# Mutating a nanobody against a YegP family protein

The target is a YegP family protein from a Flavobacteriales bacterium.

Target sequence: MSTFELFRDTNNDLCFQLKTASGKVLLTSEGFESKAEAEEAIERAVSLAPEARSYERSRSEEGHGFTLQSYDGEIVATGELFATTGERDKAIEAVKDNAEEAEVVGYDR

Starting nanobody, numbered sequentially along the chain: QVQLVESGGGLVQAEGSLRLSCLVSGDALSKHMVGWYRQAPGKQREFVARILSTGKTSYADSVRGRFTISKDNSKKTLYLQMGSLQPEDTAVYYCRLITFDGYWGQGTQVTVSS

The two are predicted to dock like this:
């Protein structure tokens, strides 16, 4: 079962990750001030994930990546970096396949 | 704290229909994603359907076209209309407020006889 999981990044900001059932990270969000903001962003990610036009592909010196973006270009979450465009595109398909049914879990422990 | 109470389960023959209800306390139903899950004996709990705060819906492949999730925010009630029921739909059905805090109802039994 795939999950949207809450965590804190290195700046101590609340973030979420979409993970596969095996624990592979598909998306990582920007930081939020609160759980409520993170939950709202997850809802946007779930709404946007089925639509091919929600994905912005990118290339840098560090590899091939993508972002999941709202209609107006606001970045909701960012994918991993890959050595090839083929690997990057498979990751996009994995986001589409996993986001619709993903559980939402917190680390209130 | 949020309370969720399922009702409407029961025994039904194959190809039959049931409607499940879930009463959700406060205004949580209008603010969050909510959904239905089920657990058959000896199996892991599995996703059935989800409705976003905006009204957009999602379904597991095994129920798509047979089940319909809906909600009425004024009645604070989440619904699952189940049609074309089969014995493999036999399970305890749970409603859930889909938040990091993870609130679950107590469940309602659905039994589909052949």
């Amino acid at each position: 079962m795939s999950t949207f999981e809450l965590f804190r990044d290195t700046n101590n900001d609340l973030c979420f990750q979409l993970k596969t059932a095996s624990g592979k990270v598909l998306l990582t969000s920007e930081g939020f001030e609160s759980k409520a903001e993170a939950e709202e962003a997850i809802e946007r990610a779930v709404s946007l994930a089925p639509e091919a036009r929600s994905y912005e592909r990118s290339r840098s010196e560090e590899g091939h990546g993508f972002t999941l973006q709202s209609y107006d270009g606001e970045i909701v979450a960012t994918g991993e970096l890959f050595a090839t465009t083929g690997e990057r595109d498979k990751a996009i398909e994995a986001v589409k396949d996993n986001a619709e049914e993903a559980e939402v879990v917190g680390y209130d422990r | 704290q949020v309370q969720l109470v399922e009702s409407g389960g029961g025994l039904v023959q194959a190809e039959g229909s049931l409607r499940l209800s879930c009463l959700v306390s406060g205004d949580a139903l209008s603010k969050h994603m909510v959904g239905w899950y089920r657990q058959a004996p000896g199996k892991q709990r599995e996703f059935v359907a989800r409705i976003l705060s905006t009204g957009k819906t999602s379904y597991a492949d095994s129920v798509r076209g047979r089940f319909t999730i809906s909600k009425d925010n004024s009645k604070k009630t989440l619904y699952l209309q189940m049609g074309s029921l089969q014995p493999e739909d036999t399970a305890v059905y749970y409603c859930r407020l889909i938040t990091f805090d993870g609130y679950w109802g107590q469940g309602t039994q659905v039994t589909v006889s052949s």

All structures and changes in binding described here are predictions, not measurements.

1. The first candidate carries R96H and T99V, both in CDR3. The nanobody's R96 forms a salt bridge with target E103 and hydrogen-bonds to the backbone of target V104, while T99 rests against target E39. The variant should bind far less tightly than the starting design, which remains the running best. No reliable complex emerges. A shorter, mostly neutral histidine probably cannot keep the salt bridge, though T99V may contribute too.

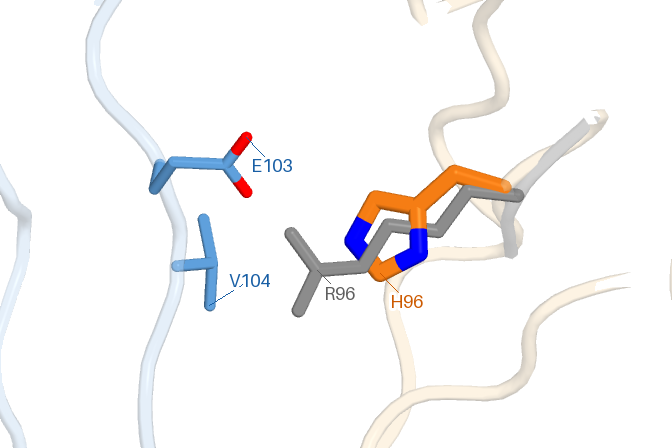
R96H overlaid on the earlier pose, with the old side chain in gray, the new one in orange, and target E103 and V104 in blue. Only one of the repeated predictions is pictured each time, with dashes for its possible hydrogen bonds; the text goes by what most predictions agree on, which may be fewer bonds.

2. This candidate combines L52K and S53E in CDR2 with R96K. L52 lies against target E43, V46 and S47, S53 hydrogen-bonds to that same E43, and R96 pairs with target E103. For binding, the prediction is strongly unfavorable. The nanobody has no dependable placement. A glutamate facing target E43 would plausibly be repelled, but the three effects cannot be separated.

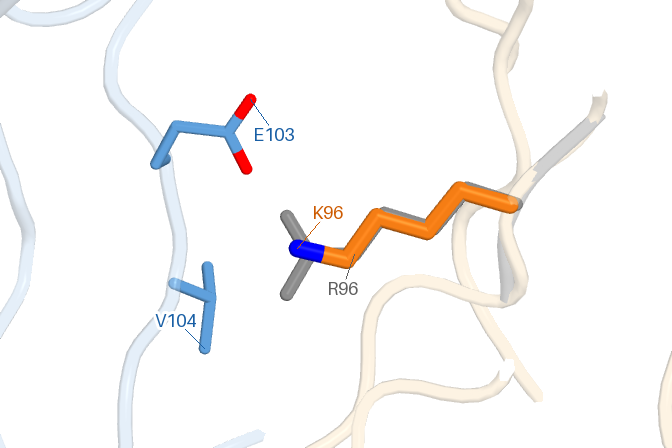
R96K overlaid on the earlier pose, beside target E103 and V104.

3. Next come S58G in CDR2 and I98L in CDR3, where the serine contacts target E100 and the isoleucine target V104. Predicted affinity improves, and this becomes the running best. L98 keeps the V104 contact, while G58 only grazes E100. Elsewhere, nanobody M33 reaches target V46, and nanobody Y37 gains contact with target M1 and a hydrogen bond to the target's A102 backbone, although nanobody R64 loses its salt bridge to E100. The interface may be settling into a better fit, through either mutation or both.

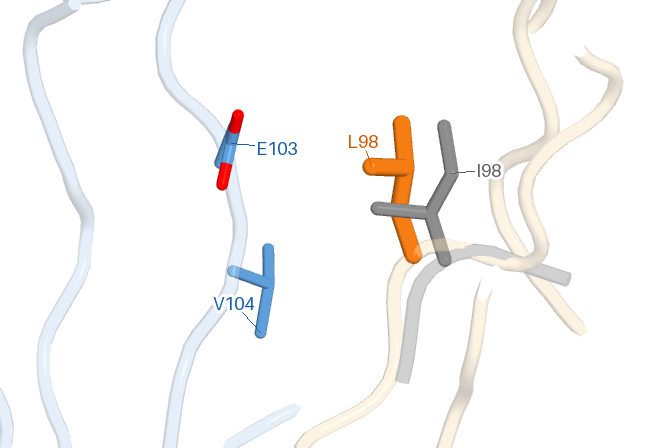
I98L with target E103 and V104.

4. Y59R changes a CDR2 residue whose backbone hydrogen-bonds to target E100. The variant should bind about as well as the running best, and it is not kept. The bond survives, as one would expect when it does not involve the side chain. Nanobody R50 trades its hydrogen bonds to the backbone of target E100 and A102 for a salt bridge with E100, apparently an even exchange.

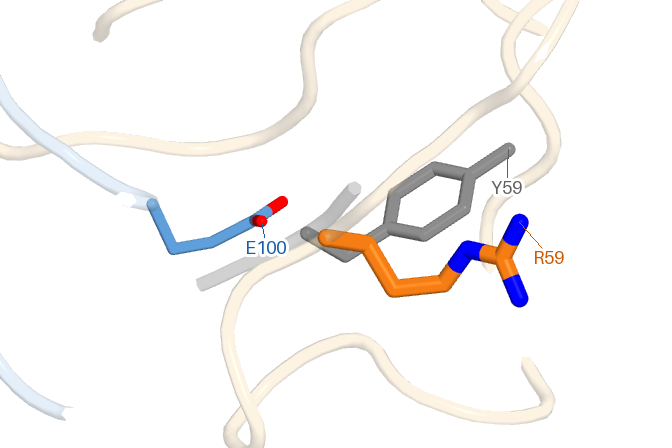
Y59R with target E100.

5. V34M alters a CDR1 residue that makes no consistent contact with the target. The mutation is predicted to favor binding, and it joins the running best. The methionine makes no consistent contact either, so the interface does not explain the gain. This position usually faces the nanobody's core, and a change in how it supports the loops is one possibility.

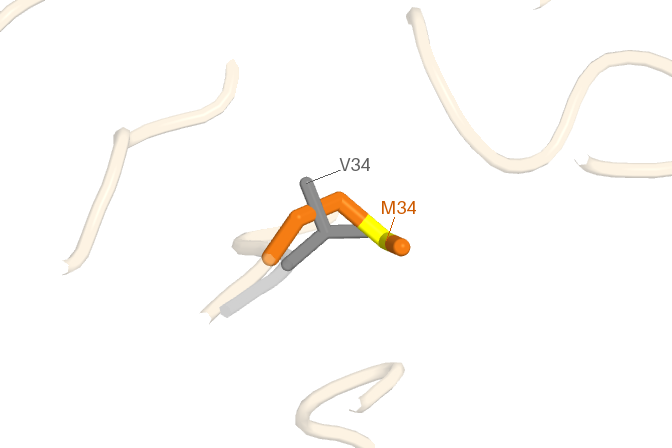
V34M, with no target residue near enough to draw.

6. R96Y, L98F and D101H all fall in CDR3. R96 and D101 form salt bridges with target E103 and K35 respectively, and L98 now only brushes target A102, E103 and V104. Predicted affinity is sharply reduced, and the candidate is dropped. With no trustworthy complex to inspect, I can only suspect that giving up both charge pairs while crowding rings into one loop is too disruptive.

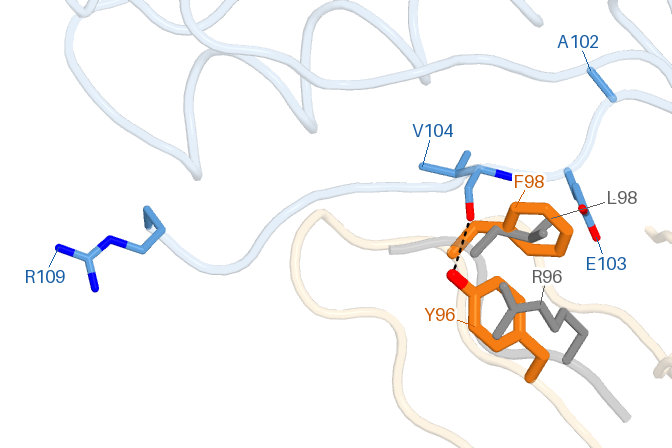
R96Y and L98F with target A102, E103, V104 and R109.

7. Here the mutations are G58L, R96M and F100L. G58 grazes target E100, and R96 pairs with target E103. F100, in CDR3, sits among target L6, helix residues K35, A38, E39 and I42, and the V104 to G106 stretch. The variant should bind much less tightly than the running best. L58 rests on E100, but M96 has no steady partner, and L100 retains only target G106. Nanobody Y37, R45 and L52 also lose contacts. Leucine probably underfills the ring's pocket, compounding the loss of the salt bridge.

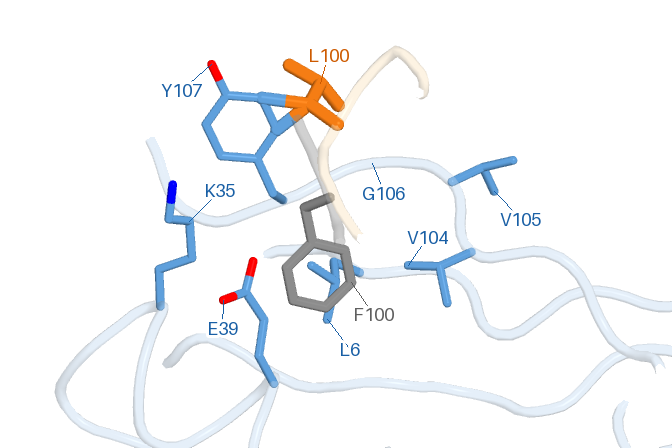
F100L with target L6, K35, E39 and V104 through Y107.

8. G58D puts an acid where glycine skims target E100, and F100Y adds a hydroxyl to the ring lodged by target L6, I42 and V104. The pair is computed to be very unfavorable for binding and is discarded. No convincing binding mode appears. The aspartate may repel E100, the hydroxyl may be hard to bury in a largely nonpolar pocket, or both.

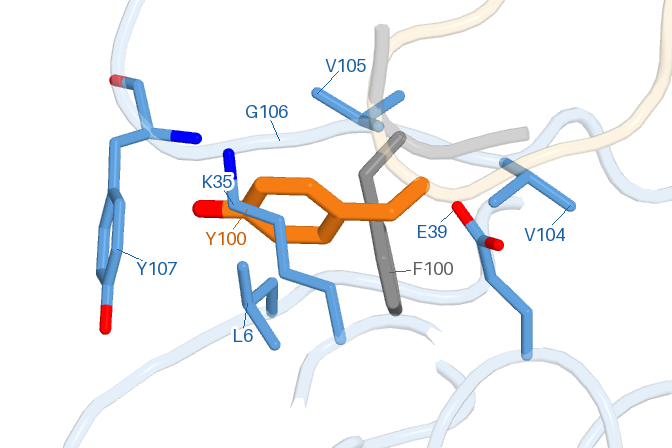
F100Y overlaid on the earlier pose, among target L6, K35, E39 and V104 through Y107.

9. R96Y now appears alone, replacing the arginine that engages target E103 and the backbone of target V104. Predicted affinity is reduced, so arginine stays. Tyrosine keeps the hydrogen bond to V104 and lies against E103, but the salt bridge is gone. Nanobody L98 gains packing on V104, while nanobody R45 leaves target M1. The missing charge is the likeliest cost. Candidate 6 fares worse still, which suggests that L98F, D101H or both add damage there.

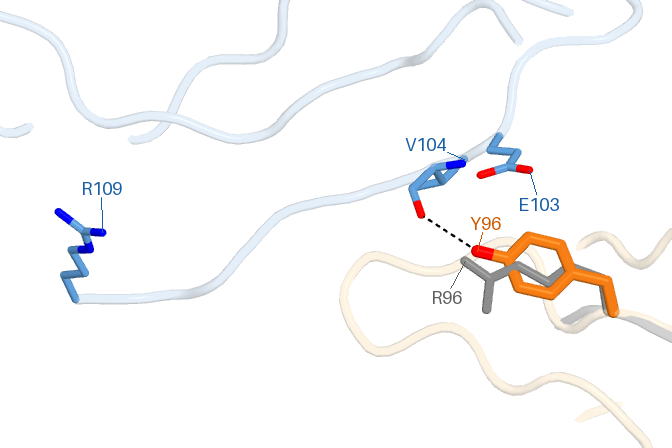
R96Y with target E103, V104 and R109.

10. This candidate has H32N in CDR1 with L98W and G102E in CDR3. H32 lightly contacts target E39 and E43, L98 skims target A102 to V104, and G102 has no steady partner. The variant should bind far more weakly than the running best. Its position on the target is uncertain. Tryptophan may be too large to lie against the strand, and an added glutamate may suit this acidic surface poorly.

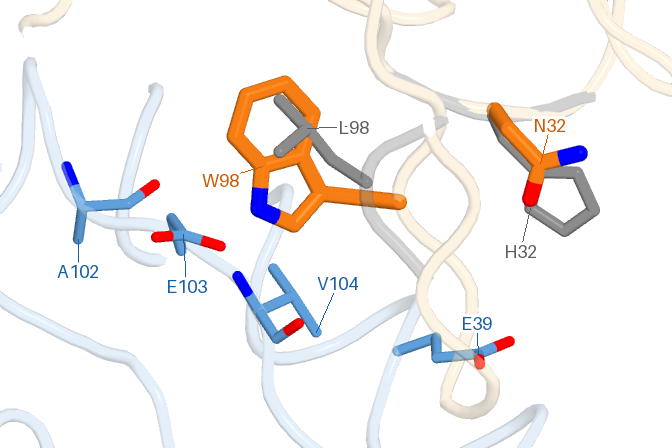
L98W and H32N overlaid on the earlier pose, with target E39, A102, E103 and V104.

11. R96N and F100Y change the arginine paired with target E103 and the ring seated between the target's helix and strands. The predicted effect on binding is strongly unfavorable, and neither is kept. There is no credible complex to read contacts from. Asparagine lacks arginine's reach and charge, so the result cannot be assigned to the tyrosine alone.

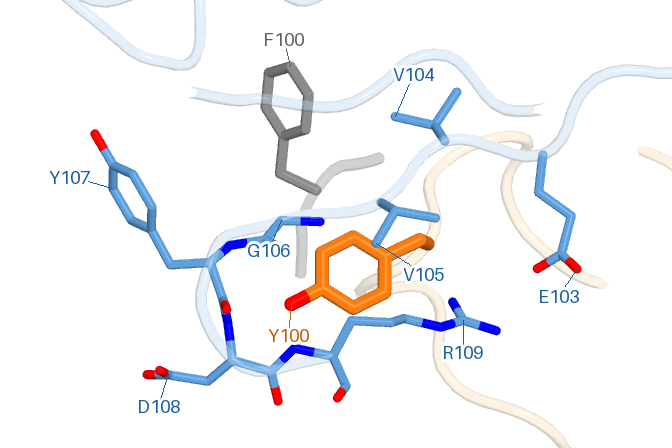
F100Y overlaid on the earlier pose, beside target E103 through R109.

12. R50V replaces a CDR2 arginine that hydrogen-bonds to the backbone of target E100 and A102. Predicted affinity falls steeply, and R50 stays. This mutation alone is enough to leave the nanobody without a reliable placement. A valine side chain is short and cannot donate hydrogen bonds, so the site probably depends on a long, positive donor reaching those carbonyls and the acidic patch around them.

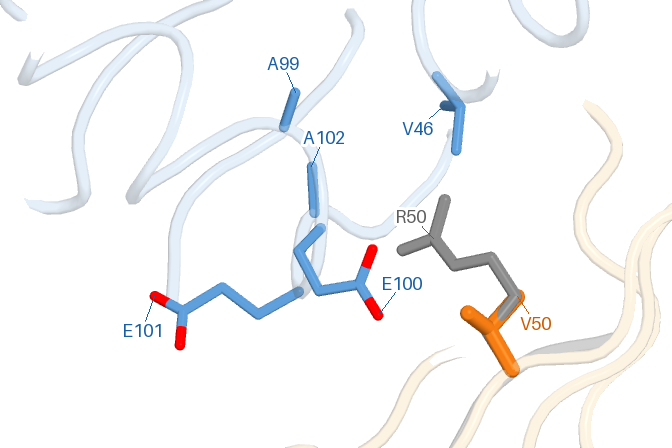
R50V overlaid on the earlier pose, with target V46 and A99 through A102.

13. K31Y, T54D and L98Q place one mutation in each CDR. K31 and T54 make only glancing contact with target E43, as L98 does with target A102 to V104. The variant should bind more tightly than the running best, and it takes over that role. Q98 hydrogen-bonds to the backbone of A102 and V104 and packs against V104, whereas Y31 remains marginal and D54 has no steady contact. Nanobody M33 gains a backbone hydrogen bond to E43, R50 swaps its bonds to the target backbone for a salt bridge with target E100, and K56 loses its bond to target S47. Glutamine satisfying exposed backbone groups is the most appealing explanation, although it is not tested alone.

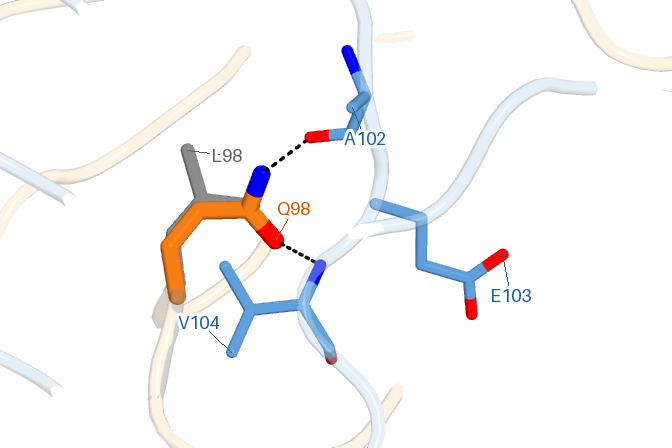
L98Q with target A102, E103 and V104.

14. Y31L, R50H and T99H come together. Y31 grazes target E43, R50 lies across target V46 and pairs with target E100, and T99 contacts target E39. The combination is predicted to be highly unfavorable for binding and is set aside. No well-defined complex results. Losing R50 is the leading suspect given candidate 12, though the other two mutations may share the blame.

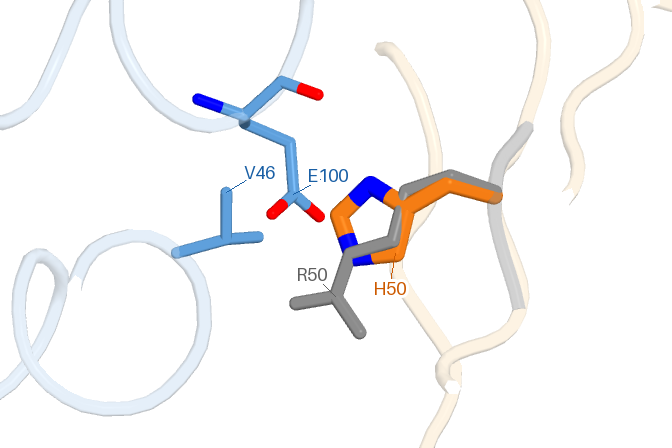
R50H overlaid on the earlier pose, with target V46 and E100.

15. L52K and R96M replace the leucine resting on target V46 and S47 and the arginine engaging target E103 and V104. Computed affinity is greatly reduced, leaving the running best unchanged. The binding geometry is unresolved. Plausibly, lysine brings a charge onto a nonpolar spot on the helix, while methionine removes one where the target offers a partner.

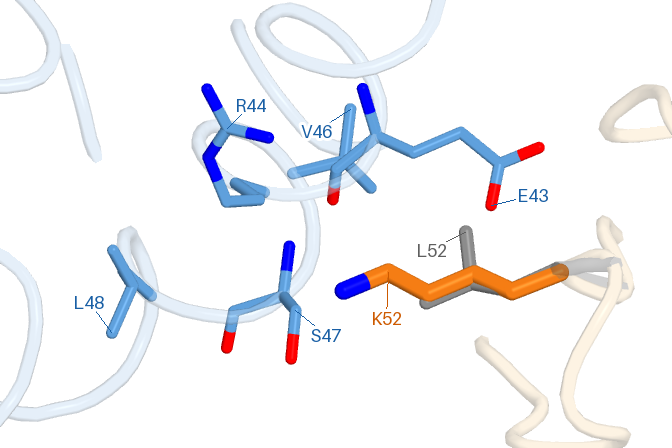
L52K overlaid on the earlier pose, with target E43, R44, V46, S47 and L48.

16. This candidate combines R50I, R96G and F100Y. The two arginines form salt bridges with target E100 and E103 respectively, and F100 fills the hollow by target L6 and I42. The variant should bind far less tightly than the running best. It cannot be placed with confidence. Replacing either arginine alone is already costly in the predictions, so losing both could account for this whatever the tyrosine does.

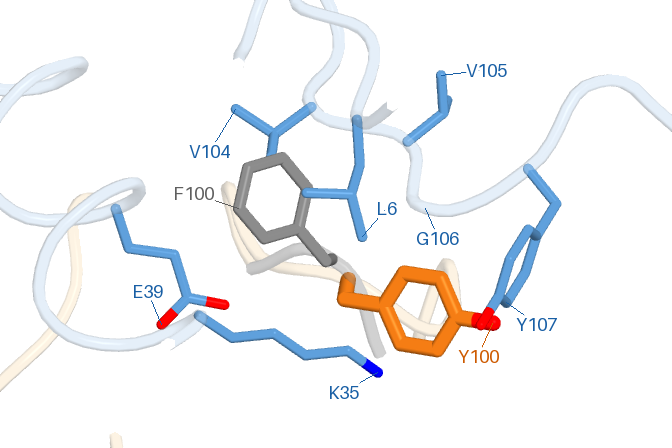
F100Y overlaid on the earlier pose, with target L6, K35, E39 and V104 through Y107.

17. M33R in CDR1 accompanies R50Y and L52Y. All three original side chains meet target V46, with M33 also contacting target E43, R50 target E100, and L52 target S47. The modelled effect on binding is very unfavorable, and the candidate is dropped. No dependable arrangement emerges. Bulkier residues may crowd the helix around V46, on top of the loss of R50's salt bridge.

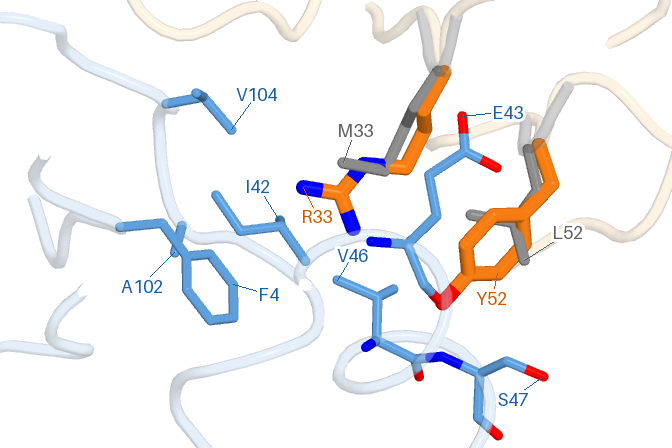
M33R and L52Y overlaid on the earlier pose, with target residues including I42, E43, V46 and S47.

18. H32R, Q98L and T99S change a histidine skimming target E39 and E43, the glutamine bonded to the backbone of target A102 and V104, and the threonine against E39. Predicted affinity is much reduced, so the running best stands. R32 gains a salt bridge with E39, but L98 and S99 make only faint contact. Nanobody M33 loses its hydrogen bond to E43, R50 loses its salt bridge, and D54 comes close to the like-charged E43. The new charge pair seems unable to repay these losses. Leucine at 98 is tolerated in earlier designs, so its return may be only part of the cause.

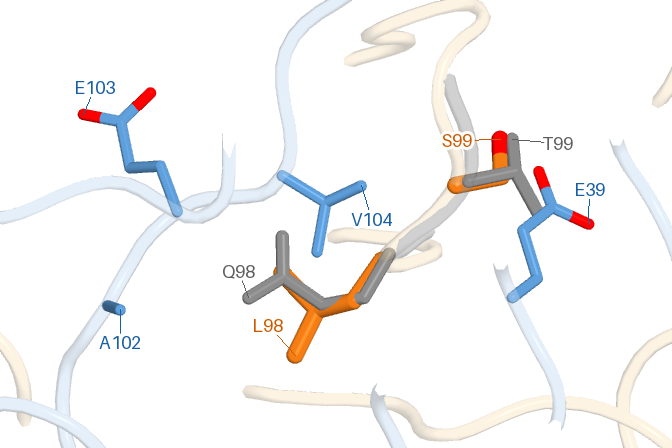
Q98L and T99S with target E39, A102, E103 and V104.

The best design overall is candidate 13, which carries K31Y, V34M, T54D, S58G and I98Q relative to the start. Its complex is modelled with confidence, and it is predicted to bind far more tightly than the starting nanobody.

Final sequence: QVQLVESGGGLVQAEGSLRLSCLVSGDALSYHMMGWYRQAPGKQREFVARILSDGKTGYADSVRGRFTISKDNSKKTLYLQMGSLQPEDTAVYYCRLQTFDGYWGQGTQVTVSS

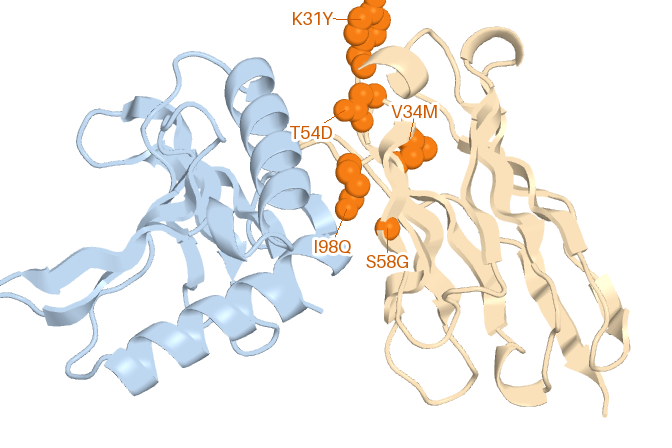
The whole final complex, with the target in pale blue, the nanobody in pale orange, and side chains that differ from the start as orange spheres.

The predictions favor a binder that meets the target's acidic E100 to V104 stretch with long hydrogen-bond donors. Arginines at nanobody positions 50 and 96 have the firmest support, since replacing either alone lowers predicted affinity. Glutamine at 98 appears to suit the exposed backbone there. Phenylalanine at 100 fills the pocket by target L6, I42 and V104, and every candidate replacing it fares badly, though always alongside other mutations.

Along the target's helix, the favored design keeps nanobody M33 and L52 as nonpolar cover for V46, with S53 hydrogen-bonded to target E43, T99 against target E39, and D101 paired with target K35. Methionine at nanobody position 34 helps without steady target contact, and glycine at 58 accompanies a gain. Above all, the predictions argue against removing either arginine. Less certainly, because the evidence comes from combined mutations, they disfavor large rings at nanobody position 98, leucine or tyrosine at 100, lysine at 52, and acids at 53 or 58, where they would face the target's glutamates.